Student: The target is excisionase from Enterobacterales: MHKNPVIFTRDILARYQISEKTLWKWRDKDKMPRAFLLPFPAPTIPGVPNRWRQSDVMEWEENNRKV

The starting design is a 94-residue minibinder: MSFPEKLRLVIRARALFRQAVEAAGDPRAVRRIFAQIEAILDEISPDDSPETRRKKRRVRAAKREIARRAAAGEENFDDDFYDDFDDIIDDFMS

Predicted structure:
């Protein structure tokens, strides 16, 4: 893995085919789907725009398993 | 089935839903697309429990709602409609 780009909110929405409202639910422990072990990660670099490292998103996918 | 595997299938089902909404004026296309969605969801949840039947009924209700809105002349569907489907589909990852 020699590439770890920073990705934006719009990239998250396109990746998962969700709305911004659904993304905000995913980030909220009280509103996230029952299937989720972990809420969607906070932006690696918060701001306007919010930015995530791709590795953090991939790690969430791998770690978000049911027991 | 692992969470990443379920998530990939769910992403595909959501993309198909958006295609069905775009094809809402063509009922045969909507039926064909929803058959693919339902096949994906059957792969995720092949059991016949009451909970799985309830979740699949919500999917069929969404198909009917597309048809009702298209018959009423709606050309664009609002974010709440897509958000409701996201909730339905996310339940399948449980």

Where do they meet?

Tutor: Binder helix 1 lies against target Y16, Q17, I18, F36, W60 and E61, while acidic helix 4 faces target S19, K21, T22, K25 and W26. All structures and binding outcomes here are computed, not measured. Swaps are always in the binder, and the partners they touch belong to the target.

Student: The first variant has D to S at position 83 and S to D at position 94. D83 hydrogen-bonds to target S19 and touches K21; S94 touches A35.

Tutor: Predicted binding is greatly improved, and both swaps carry forward. S83 keeps K21 and hydrogen-bonds to target K25, while D94 forms a salt bridge with R34. Either new polar contact could contribute.

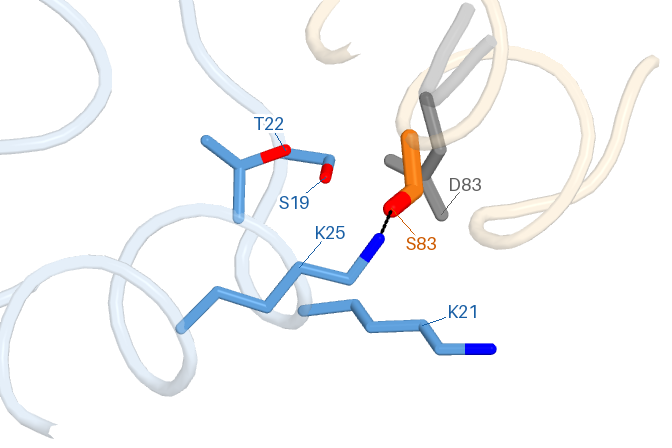
D to S at position 83, with the old side chain gray, the new one orange, and target S19, K21 and K25 blue. These views use one predicted model apiece and draw its polar contacts as dashes; only those that persist from model to model count as bonds in the text.

Student: What about L to F at position 7 and D to Y at position 90? L7 touches target Y16 and E61; D90 hydrogen-bonds to W26 and touches P33.

Tutor: This scores above the best design so far and replaces it. F7 nestles among target Y16, W26, F36 and W60, an aromatic patch that plausibly suits a ring. Y90 meets I18 and W26 and hydrogen-bonds to the Y16 backbone. Neither swap can be credited alone.

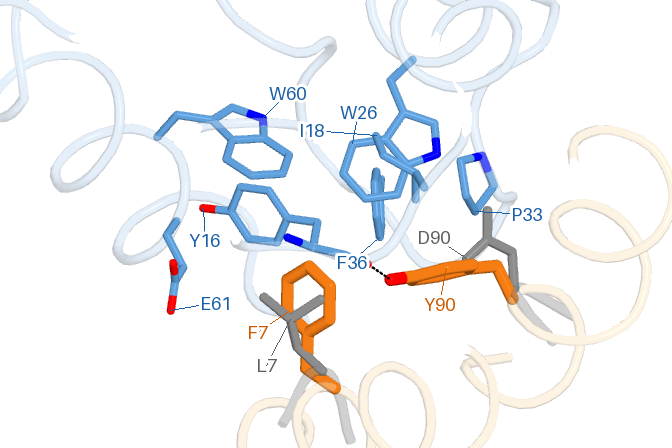
L to F at position 7 and D to Y at position 90, near target Y16, W26 and F36.

Student: And S to W at position 83 with D to H at position 86? S83 now hydrogen-bonds to target T22 and K25, and D86 to S19 and T22.

Tutor: Predicted affinity decreases sharply. No reliable complex emerges, so crowding of this polar patch is only a guess.

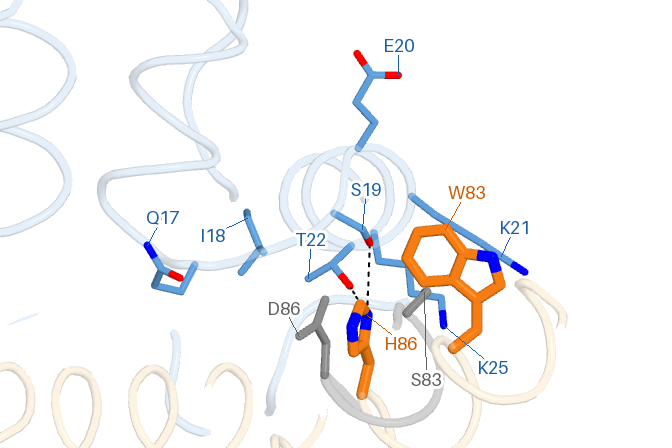
S to W at position 83 and D to H at position 86, near target S19, T22 and K25.

Student: Next come V to S at position 10, Y to D at position 90 and M to L at position 93. V10 has no lasting partner, Y90 meets target Y16, I18 and W26, and M93 grazes A35.

Tutor: Together they are predicted to boost binding, giving a new best design so far. D90 regains P33 and the W26 hydrogen bond, S10 stays unengaged, and L93 brushes A35 and F36. Binder R14 and R18 also recover hydrogen bonds to the target backbone, which may help.

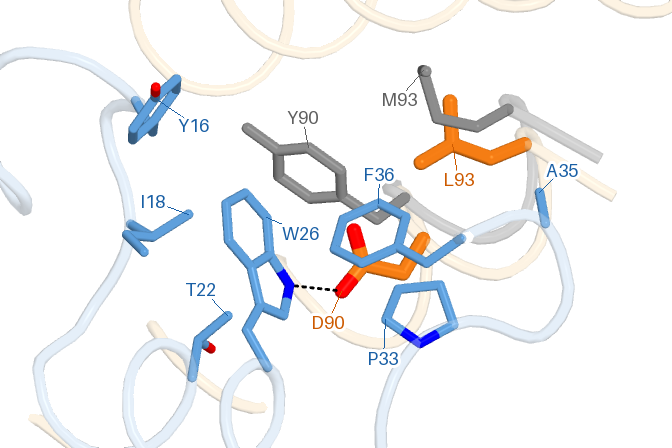
Y to D at position 90 and M to L at position 93, near target W26, P33 and A35.

Student: How about D to Q at position 80 with S to W at position 83? D80 forms a salt bridge with target K21; S83 contacts K21 and K25.

Tutor: That scores far below the best design so far. Q80 has no stable partner, and W83 touches K21 without bonding to K25. Losing polar contacts with both lysines probably matters.

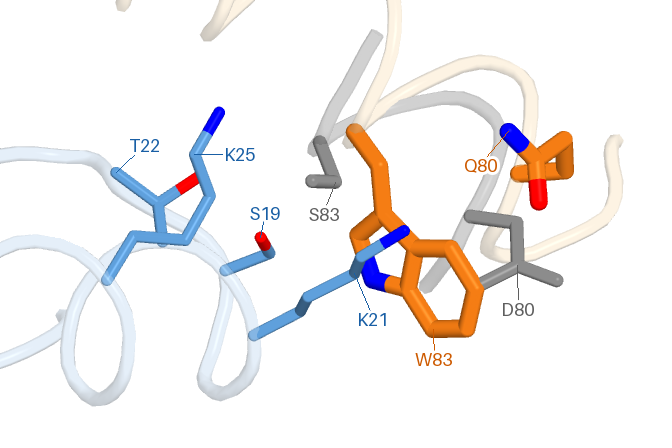
D to Q at position 80 and S to W at position 83, near target K21 and K25.

Student: Take I to L at position 11 and D to Y at position 80. I11 rests against target Y16 and Q17, and D80 pairs with K21.

Tutor: Predicted binding is reduced. L11 keeps only Y16, Y80 touches K21 without a complementary charge, and binder R14 loses its hydrogen bonds to the target backbone. Shape or charge could be responsible.

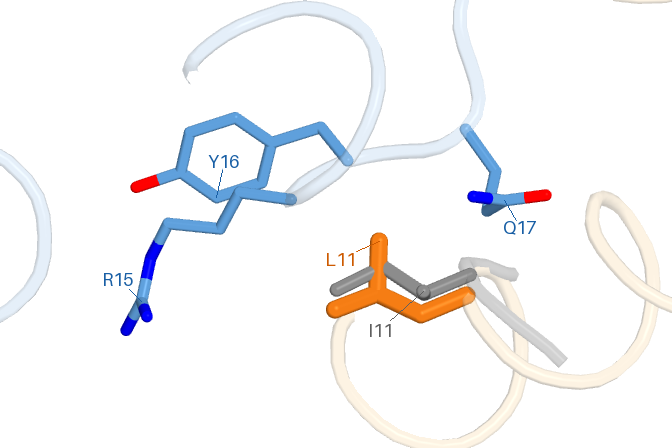
I to L at position 11, near target Y16 and Q17.

Student: What of F to L at position 7 and D to L at position 79? F7 contacts the aromatic patch and target E61; D79 hydrogen-bonds to the E20 and K21 backbone.

Tutor: The variant is far inferior by the score. L7 reaches only Y16 and E61, and L79 lies against S19 and K21 with a side chain unable to hydrogen-bond. Both helices appear to lose some grip.

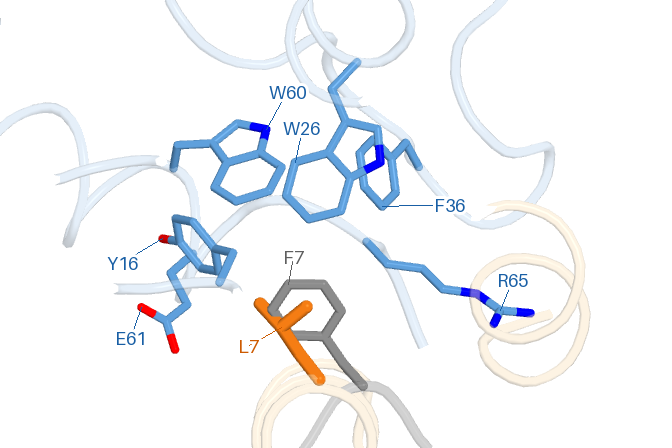
F to L at position 7, near target Y16, W26, F36 and W60.

Student: Consider F to Q at position 3, R to Y at position 14 and D to Y at position 94. F3 touches target A35, F36, N64 and R65. R14 hydrogen-bonds to the backbone of Y16 and Q17, and D94 now to that of A35.

Tutor: These are predicted to diminish binding greatly. Q3 merely grazes A35, Y14 leans on I18 and W26, and Y94 on R34. The new contacts apparently cannot replace the lost packing and hydrogen bonds.

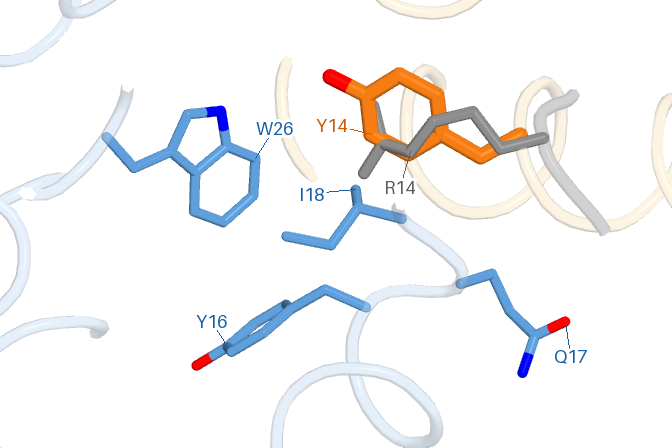
R to Y at position 14, near target Y16, Q17, I18 and W26.

Student: And P to M at position 4 with R to F at position 14? P4 touches target R65, while R14 makes those backbone bonds.

Tutor: Predicted affinity decreases steeply. M4 still touches R65, and F14 meets Q17, I18 and W26. Unlike arginine, phenylalanine cannot donate side-chain hydrogen bonds to carbonyls, a likely cost, though replacing proline may also matter.

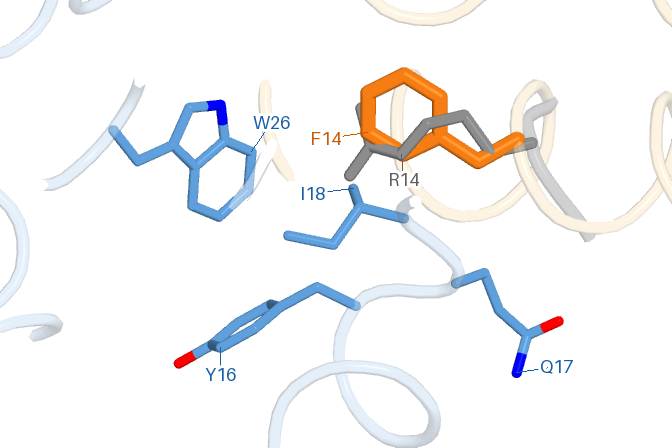
R to F at position 14, near target Y16, Q17, I18 and W26.

Student: What happens with F to M at position 3, F to E at position 7 and I to M at position 11? Together the old residues cover the aromatic patch and neighbors such as target Q17 and A35.

Tutor: Predicted binding is greatly reduced, with no dependable placement to read contacts from. Burying a charge among aromatic rings may be part of the problem.

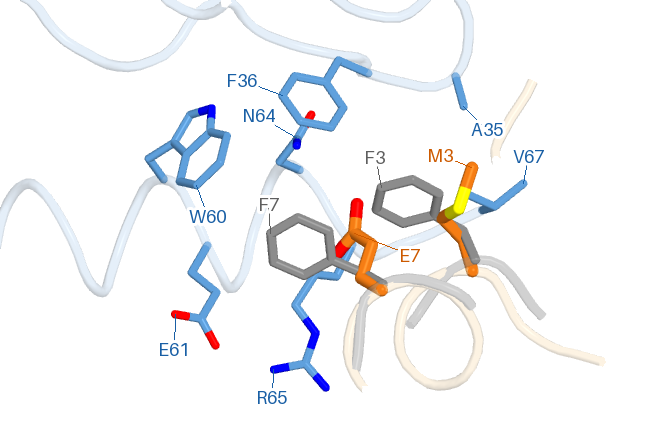
F to M at position 3 and F to E at position 7, overlaid on the earlier design's pose near target F36 and W60.

Student: Then R to I at position 14 and D to Y at position 90? R14 bonds to the target backbone, and D90 to W26.

Tutor: This scores far below the best design so far. I14 only touches Q17, and Y90 rests on W26 and P33. Neither keeps its predecessor's hydrogen bonds, which may explain the drop.

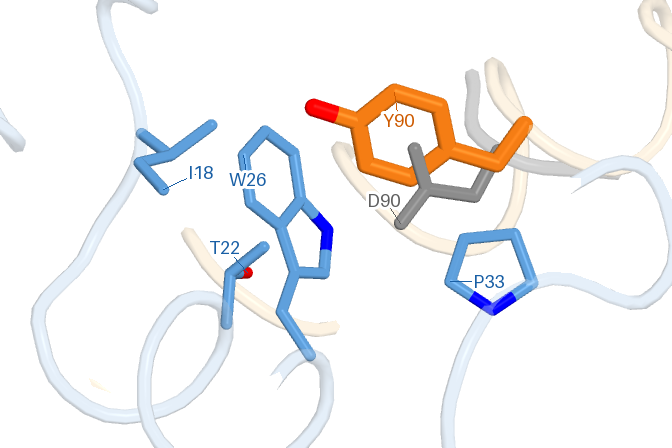
D to Y at position 90, near target W26 and P33.

Student: Suppose D to Y at position 90 comes with D to Y at position 94, replacing the partners of target W26 and A35.

Tutor: It is far inferior by the score. Y90 touches T22 and P33 and still hydrogen-bonds to W26, while Y94 trades the A35 bond for contact with R34. Removing two acids near a basic surface may be costly.

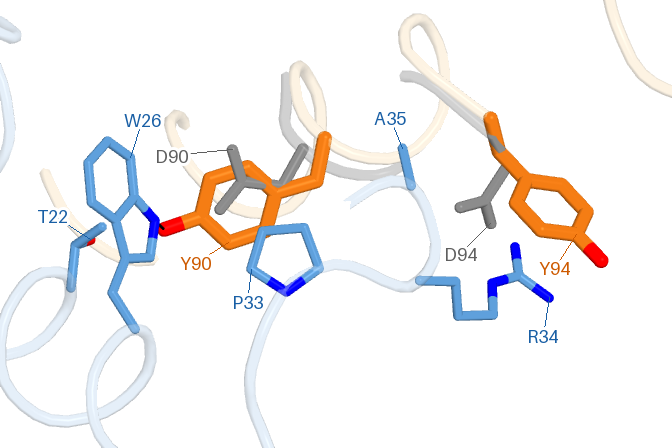
D to Y at positions 90 and 94, near target W26, R34 and A35.

Student: What if I to T at position 11 accompanies D to Y at position 90? I11 touches target Y16 and Q17; D90 contacts W26 and P33.

Tutor: Predicted affinity decreases. T11 keeps both partners, while Y90 retains only P33. The missing W26 bond or threonine's smaller nonpolar surface could account for it.

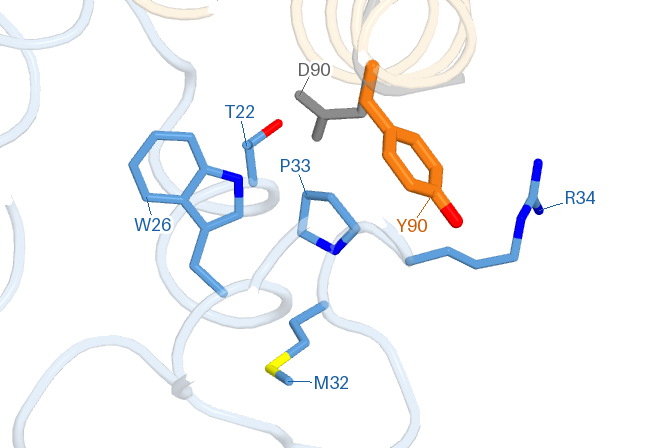
D to Y at position 90, near target T22, W26 and P33.

Student: How do I to F at position 11 and D to Q at position 94 fare? The old residues contact target Y16 and Q17, and A35, respectively.

Tutor: They are predicted to diminish binding. F11 loses Q17, and Q94 only skims R34 and A35. Binder R14 loses its backbone bonds too, perhaps disturbed by its reshaped neighbor.

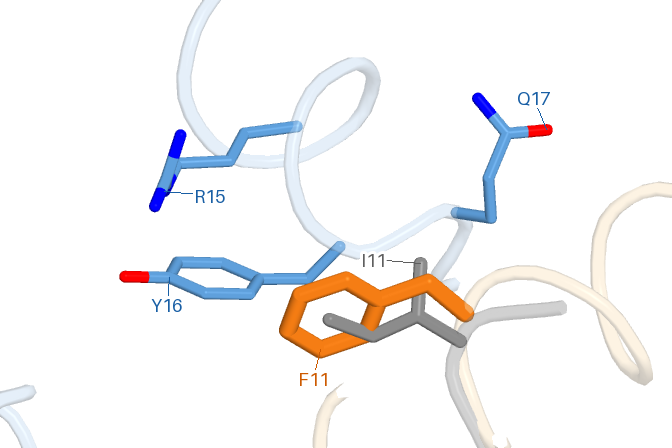
I to F at position 11, near target Y16 and Q17.

Student: And Y to N at position 82 with D to S at position 86? Y82 grazes target S19; D86 touches I18 and hydrogen-bonds to S19 and T22.

Tutor: The variant scores below the best design so far. N82 still grazes S19, but S86 merely touches T22. Serine is probably too short to reproduce aspartate's network.

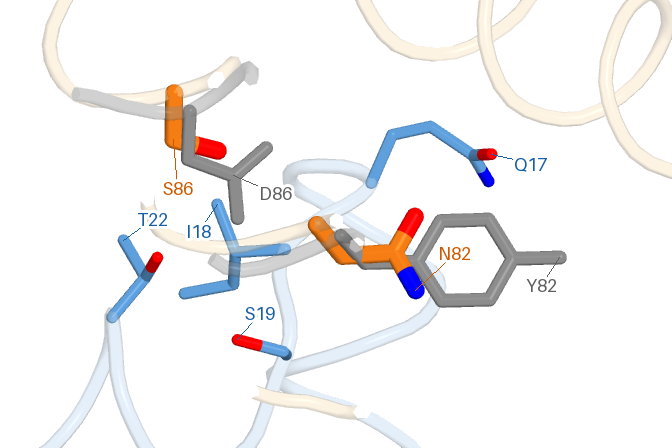
Y to N at position 82 and D to S at position 86, near target S19 and T22.

Student: What about P to E at position 4, D to S at position 79 and S to Y at position 83? P4 meets target R65, D79 the E20 and K21 backbone, and S83 both lysines.

Tutor: Predicted binding is reduced. E4 gains a salt bridge with R65, but S79 disengages and Y83 lies against K21, T22 and K25 without hydrogen bonding. The losses seem to outweigh the added charge pairing.

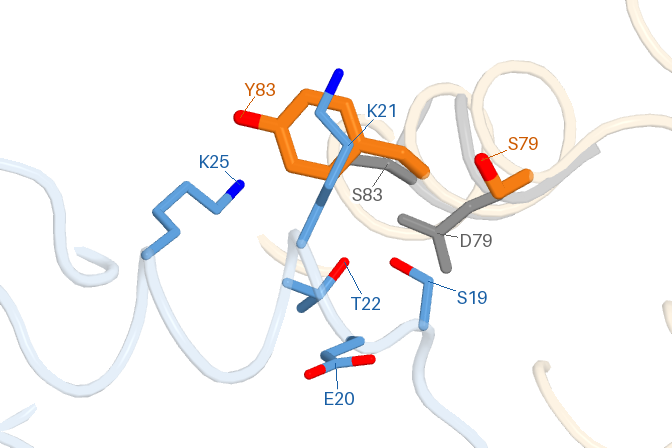
D to S at position 79 and S to Y at position 83, near target E20, K21 and K25.

Student: Take D to H at position 79 and D to F at position 90. These aspartates hydrogen-bond to the target backbone and W26, respectively.

Tutor: That is inferior by the score. H79 just brushes S19, while F90 touches I18, T22, W26 and P33. Broader packing apparently fails to repay the lost polar contacts.

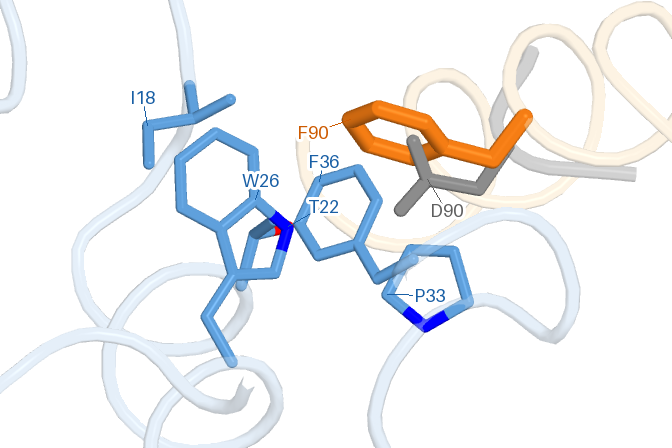
D to F at position 90, near target I18, T22, W26 and P33.

Student: And F to M at position 3, F to I at position 7 and D to I at position 80? Both rings contact the aromatic patch, and D80 pairs with target K21.

Tutor: Predicted affinity decreases greatly. The complex is too uncertain to assign contacts, though losing two rings and a charge is a plausible cause.

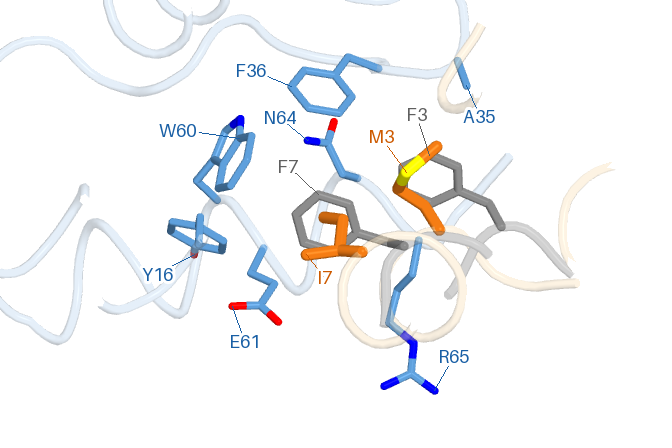
F to M at position 3 and F to I at position 7, near target Y16, F36 and W60.

Student: Which design ranks highest overall?

Tutor: The fourth variant, which scores far above the start and differs from it by carrying F7, S10, S83, L93 and D94: MSFPEKFRLSIRARALFRQAVEAAGDPRAVRRIFAQIEAILDEISPDDSPETRRKKRRVRAAKREIARRAAAGEENFDDDFYSDFDDIIDDFLD

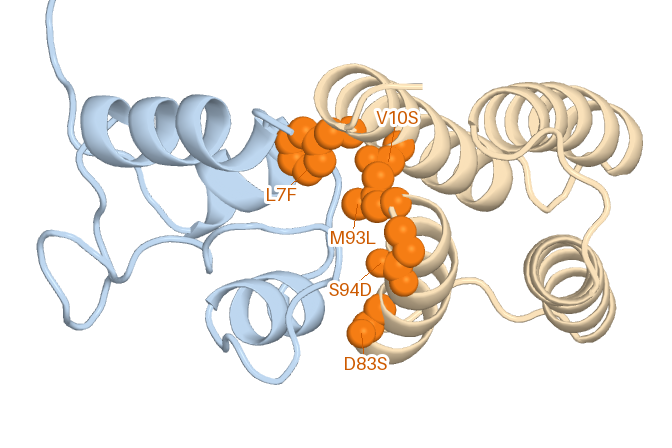
The whole final complex, with the target pale blue, the binder pale orange and side chains that differ from the start as orange spheres.

Student: So what does this target want from a binder?

Tutor: The swaps come in groups, so individual preferences are inferences. On helix 1, the predictions favor phenylalanines at positions 3 and 7 against the target's aromatic patch, isoleucine at 11 beside target Y16 and Q17, and arginine at 14 to hydrogen-bond to their backbone.

On helix 4 and the tail, they favor short polar side chains: serine at 83 for target K25, and aspartates at 79 for the E20 and K21 backbone, 80 for K21's charge, 86 for S19 and T22, 90 for W26, and 94 near R34 and A35. They argue against removing helix 1's interface rings, replacing binder R14, or trading these polar contacts for bulky or greasy side chains.